# A minibinder at the surface of a DUF6265 family protein

The target is a DUF6265 family protein from an unclassified Brevundimonas, possibly a single domain of it.

Target sequence: MATLSLLAATPSAEAPDLSWMAGYWLDCTGGREASETWSDPRQGLMAGHTVTTRNGRSRFEFAHIRPQTDGVVAYVAQPSGAPPTVFRLLRHDAQAIVFSNPENDFPHRIIYQRRGDQLVARIEGADDDENRSMEWTFNKAELNSRCPR

Starting binder sequence: MEKKELTPEERKALWELIKRLHKLGIKPSDIVDIGAAAKGLTFADAMFEFQDAIDEEAEEEAEQ

Folding the sequences together gives this model.
Amino acid sequence: MATLSLLAATPSAEAPDLSWMAGYWLDCTGGREASETWSDPRQGLMAGHTVTTRNGRSRFEFAHIRPQTDGVVAYVAQPSGAPPTVFRLLRHDAQAIVFSNPENDFPHRIIYQRRGDQLVARIEGADDDENRSMEWTFNKAELNSRCPR
Amino acid sequence: MEKKELTPEERKALWELIKRLHKLGIKPSDIVDIGAAAKGLTFADAMFEFQDAIDEEAEEEAEQ
């Protein structure tokens, strides 16, 4: 059976399954402690936050992931004291996802990838310039765990 | 492989540079590049210093 017109007209509307991001994640890279927490997906919504401590200071960022009014899934970043910034889904596969906002100063892309019990988060600038990037390798951890002192 | 860490004096100087550039309206990603070049840091490490410096700036302004 040929499905001629359906191939041309059917947008891929499936929300990505991001359950692989859910949980409490901890990065203990020297001199810095970062945790990232994601709720499980519910109707495509995931709520999250990051807490980082470094040099006696702490920072936090709230974020959520959900379909926008036009149906495109987006990562909505809400760093402390700043207006929300929206990064729209660019591509995904089973355990990796890329969100993009080329209008932002930095980053232009937010990338998550699951590697076993690790969650790799990477942010990148405008030109695939490897010099303008940051990366965290989080390990799955018990809720509210802290890095060893 | 030995990693270079900033001394407290070097960090203070870097943060003052960052704050001055920020007050001049220089774009944050460019400030981070300048700070990275000034102290031989990666972009990521300079971004962490930028964030700390901006937080300190905000704390100082809130106390005035």

All structures and changes in binding described here are computed predictions, and none has been confirmed by measurement.

## The flanks of the interface

Round 1 makes Arg11Glu+Glu59Asn in the binder. Arg11, in helix 1, lies near the like charge of target Arg54, while Glu59, in helix 3, forms a salt bridge with target Arg57. Following these mutations, the target is predicted to be bound less well than by the starting design, which remains the current lead. Neither new residue makes a steady contact, and binder Asp30 and Glu49 lose their salt bridges too. The lost pairings may outweigh any relief from repulsion.

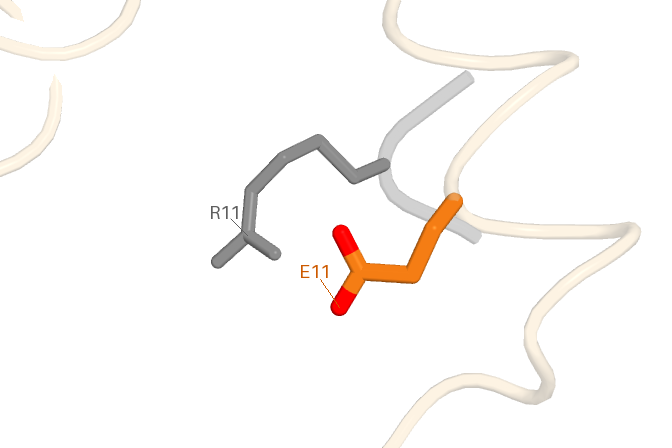
Arg11Glu is shown with the old binder overlaid on the new pose and no target residue near enough to draw; close-ups colour old side chains gray, new ones orange and target residues blue. Dashes in these pictures mark polar contacts in a single prediction; some don't hold up in repeat predictions, and the text doesn't count them.

Round 2 brings Pro28Glu+Ser29Tyr to helix 2. Pro28 only grazes target Asp105, whereas Ser29 hydrogen-bonds to it through backbone and side chain, and also to target Arg132. The model expects binding to fall sharply, and the pair is dropped. Tyr29 rests against target Asp105 and Phe106 without those bonds, and Glu28 finds no partner. A bulky ring probably cannot reproduce serine's close polar fit, and a new acid near Asp105 may add repulsion.

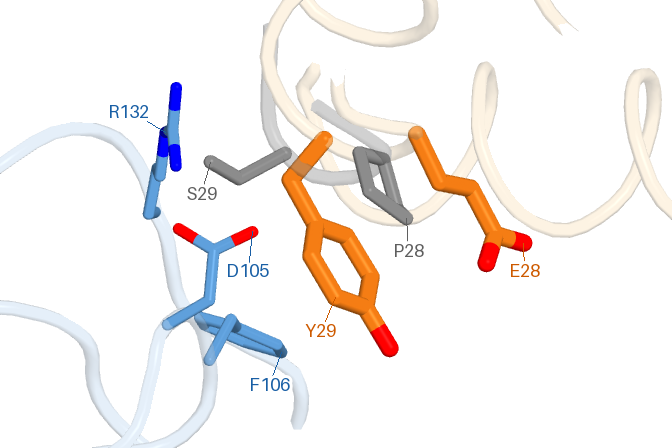
Pro28Glu+Ser29Tyr is shown with target Asp105, Phe106 and Arg132.

Round 3 tries Asp33Ser+Phe50Tyr. Asp33, in helix 2, pairs with target Arg132, and Phe50, in helix 3, has no steady target contact. The predicted binding call is a gain, and this variant becomes the current lead. Ser33 hydrogen-bonds to Arg132, while Tyr50 stays off the target. Since binder Asp30 already offers that arginine a charge, a neutral partner may suffice, although the contacts do not reveal which mutation helps.

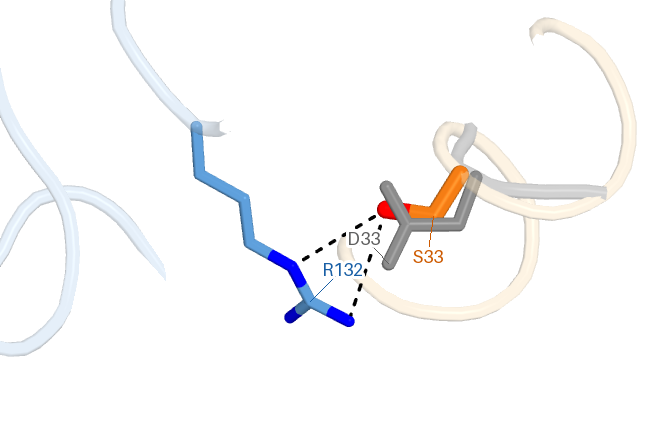
Asp33Ser is shown with target Arg132.

## The hydrophobic patch and its arginine border

Round 4 places Phe43Tyr+Asp52Ser in helix 3. Phe43 lies against target Phe106 and Arg132, and Asp52 bridges to target Arg54 while touching Arg57. The variant's predicted binding underperforms the current lead, so it is set aside. Tyr43 keeps the same neighbours, but Ser52 merely brushes Arg57, and binder Phe48 loses target Arg32 and Met134. Removing the acid is the likelier cause, even though binder Asp45 now pairs with Arg54.

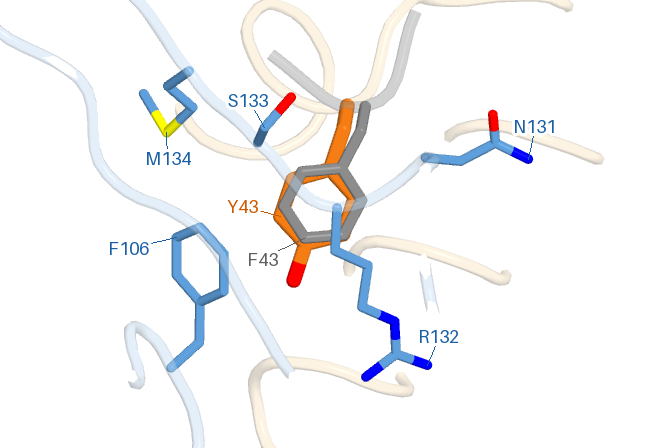
Phe43Tyr is shown with target Phe106, Arg132 and Met134.

Round 5 combines Arg11Leu+Asp30Glu, replacing the arginine near target Arg54 and the helix 2 acid paired with target Arg132. Should these mutations be adopted, the target is expected to be held more weakly, so the lead stands. Glu30 preserves the salt bridge, and Leu11 makes no steady contact. As in round 1, binder Glu49 loses target Arg54, which hints that Arg11 may help position its neighbours despite its charge.

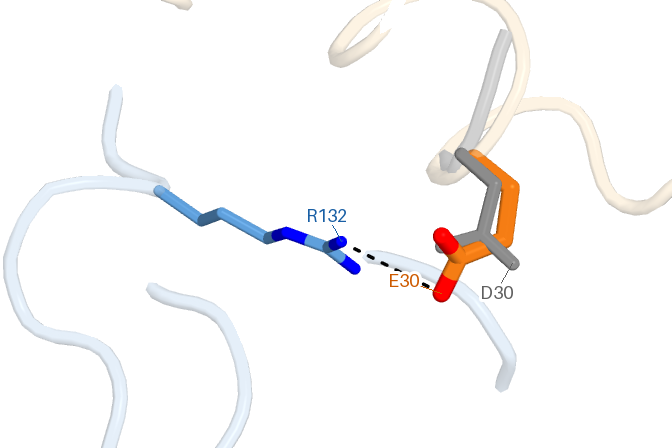
Asp30Glu is shown with target Arg132.

Round 6 introduces Arg11Tyr+Met47Asp+Glu59Ala. Besides altering the residues near target Arg54 and Arg57, it replaces Met47, which nestles from helix 3 against target Phe106 and Met134. With these mutations present, the binder's predicted hold loosens greatly, and none is kept. Asp47 touches only Met134, Tyr11 and Ala59 have no steady partners, and binder Asp52 loses target Arg54. Shedding water from a carboxylate beside nonpolar groups is costly, which probably compounds the lost salt bridges.

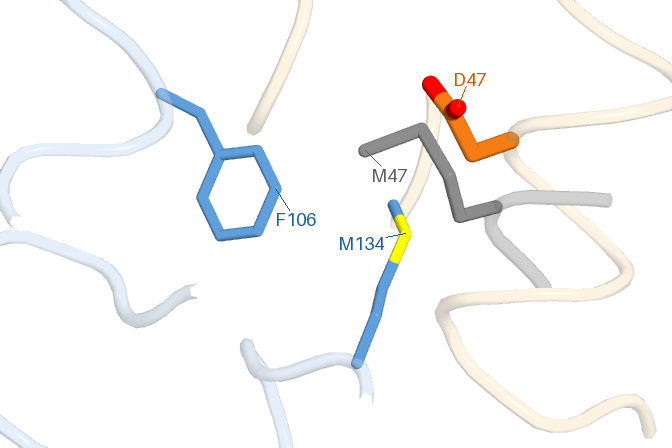
Met47Asp is shown with target Phe106 and Met134.

Round 7 tests Phe43Tyr+Phe48Tyr in helix 3. Phe43 sits on target Phe106 and Arg132, and Phe48 on target Arg32, Arg54 and Met134. After this exchange, the target is predicted to be bound about as well as by the current lead, which is retained. Both rings keep their packing, and Tyr48 adds hydrogen bonds to target Arg32 and Trp136. These may only repay the cost of desolvating the hydroxyl, or Tyr43 may offset them.

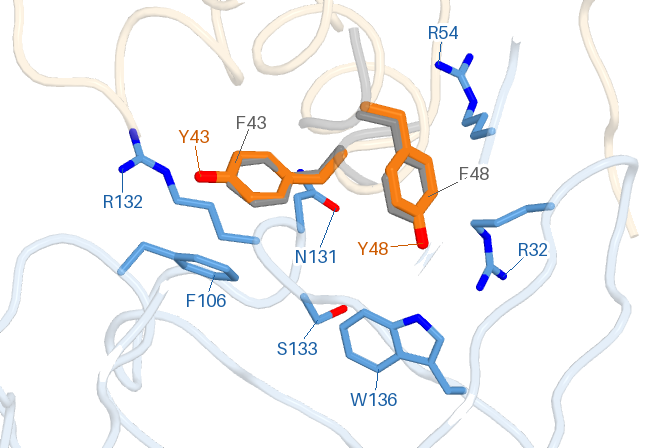
Phe43Tyr+Phe48Tyr is shown with target Arg32, Arg54, Phe106, Arg132 and Trp136.

Round 8 makes Lys27Phe+Phe48Tyr+Asp55His. Lys27, in a loop, packs and pairs with target Asp105. Phe48 occupies the site beside target Arg32, Arg54 and Met134, and Asp55, in helix 3, bridges to target Arg59. The model expects a steep fall in binding, and the lead is unchanged. No reliable placement emerges, so new contacts cannot be read. Because Tyr48 was tolerated in round 7, suspicion falls on removing the complementary charges at 27 and 55.

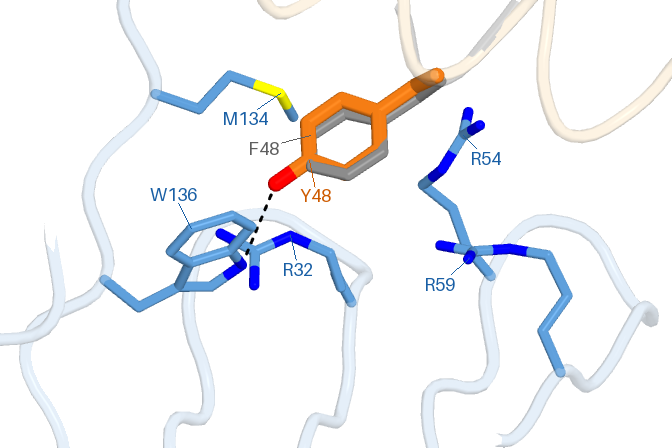
Phe48Tyr is shown with target Arg32, Arg54, Arg59, Met134 and Trp136.

Round 9 joins Phe48Tyr+Asp55Glu+Glu63Ala, all in helix 3. Phe48 again starts against target Arg32, Arg54 and Met134, Asp55 pairs with target Arg59, and Glu63 has no steady contact. The computed binding call is a gain, and all three mutations pass into the new lead. Tyr48 hydrogen-bonds to target Arg32 and Trp136, Glu55 bridges to both target Arg57 and Arg59, and Ala63 remains off the target. Glutamate's extra methylene plausibly supplies useful reach, though no mutation is tested alone.

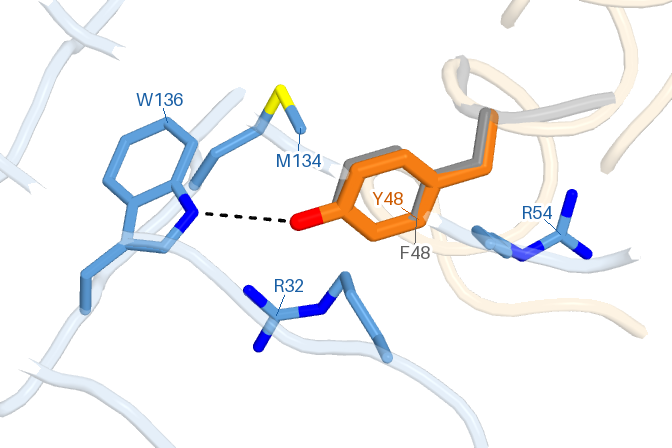
Phe48Tyr is shown with target Arg32, Arg54, Met134 and Trp136.

## The face of helix 3 and its surroundings

Round 10 tries Lys23Arg+Ile26Leu+Gln51Leu. Lys23 in helix 1 and Ile26 in the following loop have no steady target contacts, while Gln51 in helix 3 leans on target Arg59. The variant's predicted binding roughly parallels the current lead, and it is not taken up. Arg23 and Leu26 stay clear of the target, and Leu51 still leans on Arg59. That contact apparently does not need an amide.

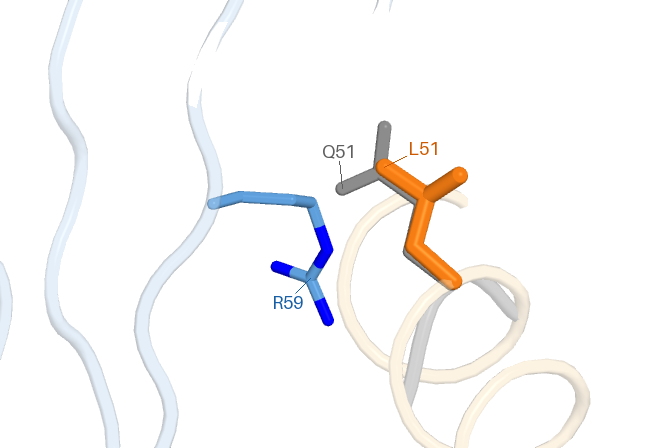
Gln51Leu is shown with target Arg59.

Round 11 makes Phe43Asp+Tyr48Asp. These are the rings covering target Phe106 and Arg132 on one side, and Arg32, Arg54 and Met134 on the other. If the pair is adopted, the target is predicted to be held far more weakly, so it is discarded. Asp43 touches only Met134. Asp48 forms salt bridges with target Arg32 and Arg59, but binder Glu55 loses its own. Even among arginines, small acids seem to be poor substitutes for broad aromatic surfaces.

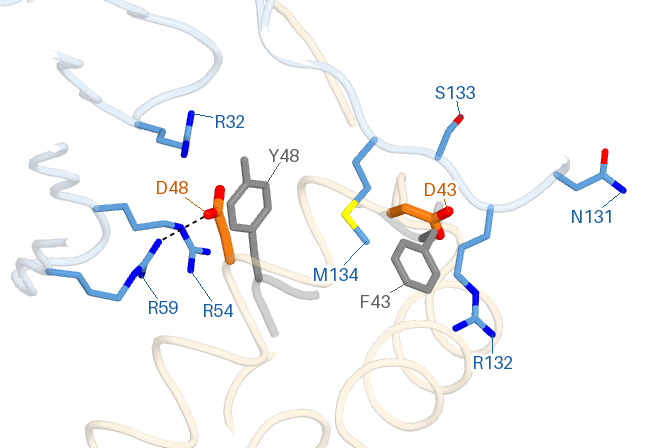
Phe43Asp+Tyr48Asp is shown with target Arg32, Arg54, Arg59, Arg132 and Met134.

Round 12 combines Lys4Arg+Lys39Phe+Gln51Leu. Lys4, in the opening loop, and Lys39, in helix 2, lack steady target contacts, and Gln51 touches target Arg59. With these in place, the binder's predicted hold stays about the same, and the lead stands. Leu51 keeps its contact, while Arg4 and Phe39 gain none. An added aromatic ring presumably offers little when it does not meet the target.

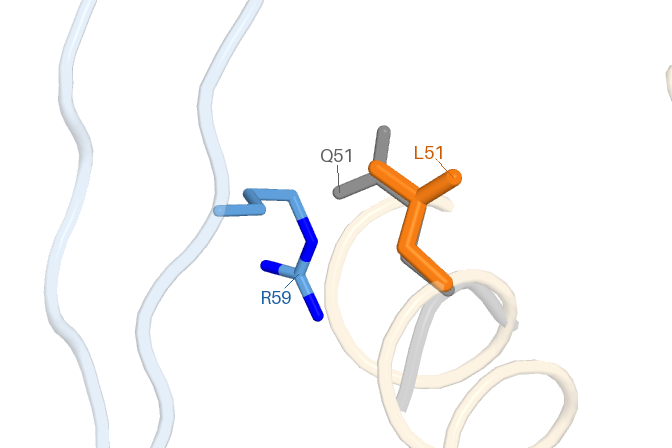
Gln51Leu is shown beside target Arg59.

Round 13 puts Phe43Tyr+Ala44Phe+Glu49Leu into helix 3. Phe43 contacts target Phe106 and Arg132, Ala44 sits against target Met134, and Glu49 pairs with target Arg54. Following these mutations, the target is expected to be bound much less well, and they are dropped. Tyr43 packs as before, Phe44 spreads across target Arg32, Met134 and Trp136, and Leu49 hardly reaches Arg54. Crowding at 44, the missing salt bridge, or both could be responsible.

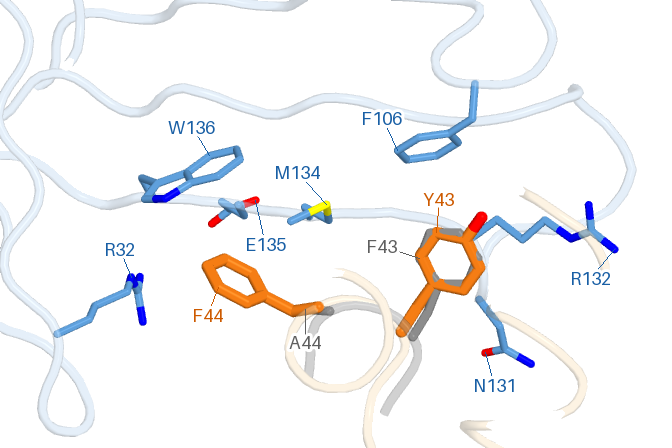
Phe43Tyr+Ala44Phe is shown with target Arg32, Phe106, Arg132, Met134 and Trp136.

Round 14 tests Pro28Arg+Ala44Leu, replacing the proline that skims target Asp105 and the alanine against target Met134. The model expects binding to drop substantially, leaving the lead in place. Arg28 hydrogen-bonds to target Asp105 and the backbone of Phe106, and Leu44 reaches target Arg32, Met134 and Trp136. However, binder Tyr48 loses Met134 and binder Glu49 loses target Arg54. Together with round 13, this suggests that bulk at 44 displaces helix 3, though losing the rigid proline may also matter.

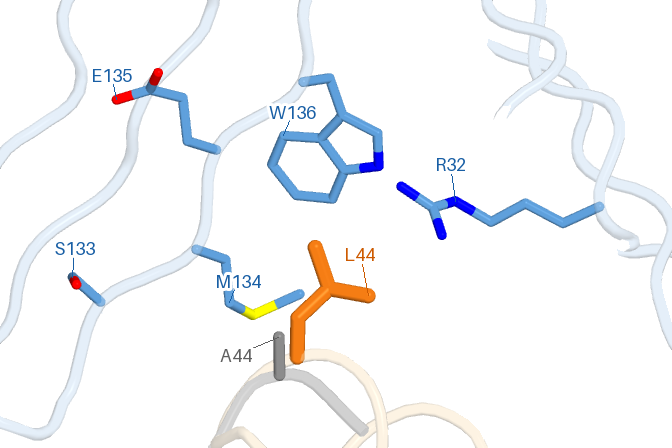
Ala44Leu is shown with target Arg32, Met134 and Trp136.

## The charged margins

Round 15 introduces Phe43Lys+Asp52Tyr+Glu59Ser. Phe43 covers target Phe106 and Arg132, Asp52 now bridges to target Arg54 and Arg59, and Glu59 pairs with target Arg57. The predicted binding call is a large loss, and the variant is abandoned. The complex has no dependable predicted arrangement. Removing acids from an arginine-rich face while placing a lysine near Arg132 probably undermines charge complementarity as well as packing.

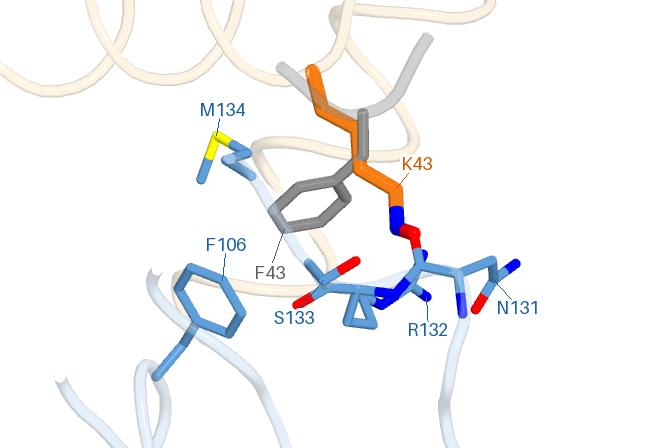
Phe43Lys is shown with target Phe106, Arg132 and Met134.

Round 16 makes the conservative pair Ile31Val+Glu55Asp. Ile31, in helix 2, has no steady target contact, while Glu55 spans target Arg57 and Arg59. Predicted binding falls far short of the current lead, which is kept. Asp55 still pairs with Arg59 but only packs against Arg57, and binder Asp52 loses its bridge to Arg59. This supports the importance of reach suggested by round 9, although Val31, also off the target, might disturb the binder's own packing.

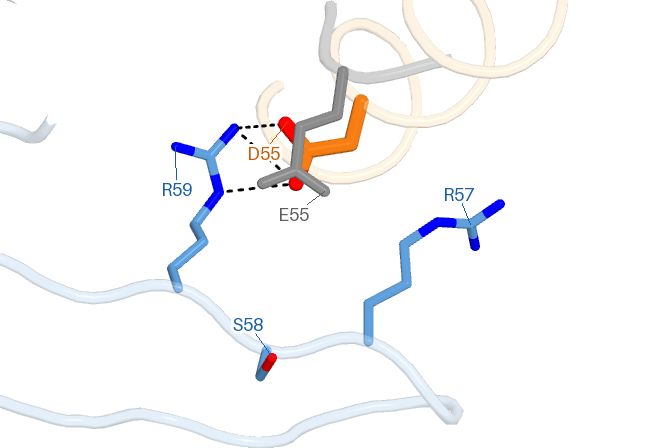
Glu55Asp is shown with target Arg57, Ser58 and Arg59.

Round 17 tries Met1Val+Gln51Leu, changing the binder's first residue, which has no steady contact, and the glutamine beside target Arg59. Were these adopted, the target would be held about equally tightly according to the prediction, so the lead is unchanged. Val1 gains no contact, and Leu51 again rests on Arg59. The repeated result suggests that leucine and glutamine are interchangeable here.

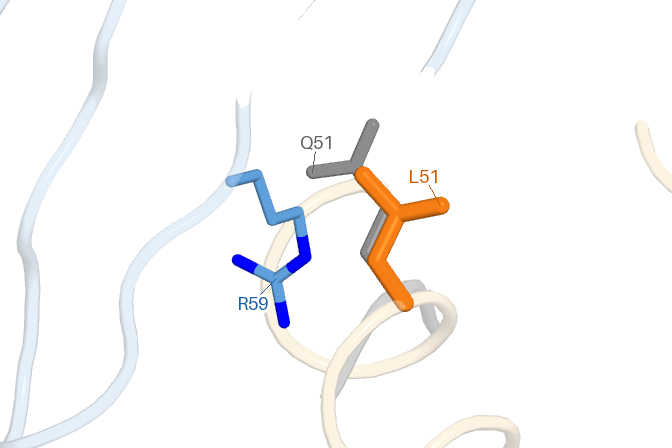
Gln51Leu is shown next to target Arg59.

Round 18 combines Asp30Pro+Ser33Glu+Glu49Leu. Asp30 and Ser33 hold target Arg132 by a salt bridge and a hydrogen bond respectively, and Glu49 pairs with target Arg54. With these mutations, the binder's predicted hold loosens markedly, and they are not carried forward. Glu33 bridges to Arg132, but Pro30 only brushes target Asp105 and Leu49 has no steady partner. The new pairing apparently cannot replace those removed, and proline, lacking a backbone NH, may distort helix 2.

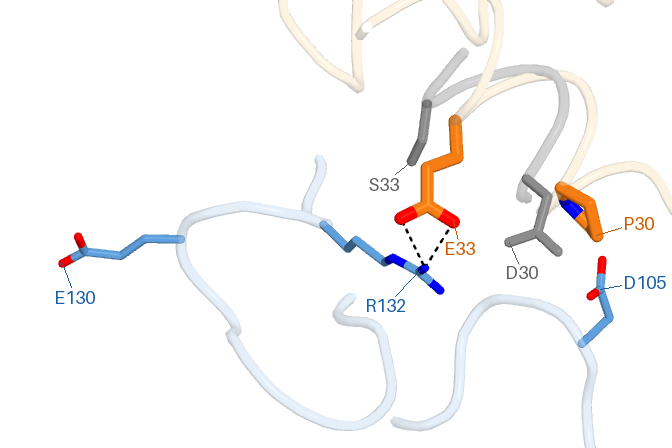
Asp30Pro+Ser33Glu is shown with target Asp105, Glu130 and Arg132.

## The interface as a whole

The best design is the lead from round 9, carrying Asp33Ser+Phe48Tyr+Phe50Tyr+Asp55Glu+Glu63Ala. It is predicted to bind better than the starting design, with a confidently modelled interface.

Final binder sequence: MEKKELTPEERKALWELIKRLHKLGIKPSDIVSIGAAAKGLTFADAMYEYQDAIEEEAEEEAAQ

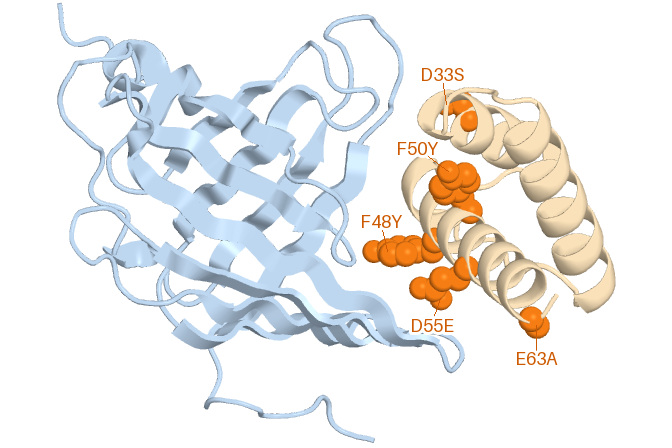
The whole final complex is shown with the target pale blue, the binder pale orange and side chains that differ from the start as orange spheres.

The predictions favor a nonpolar centre bordered by well-placed acids. Because the mutations came in groups, each positional preference is an inference. At the centre, the binder does best with an aromatic ring at 43 and methionine at 47 against target Phe106, a small alanine at 44 against target Met134, and a ring at 48, where tyrosine can also hydrogen-bond to target Arg32 and Trp136.

Along helix 3, the favored acids are Glu49, Asp52, Glu55 and Glu59, facing target Arg54, Arg57 and Arg59, with glutamate's length apparently valuable at 55. Position 51 accepts glutamine or leucine. On the other flank, binder Lys27 and Ser29 suit target Asp105, while an acid at 30 and serine at 33 suit target Arg132. Binder Arg11 and Pro28 are best left alone, since every variant replacing either ranks lower.

The predictions disfavor charges at 43, 47 or 48, bulk at 29 or 44, proline at 30, and removal of the helix 3 acids that face the target's arginines.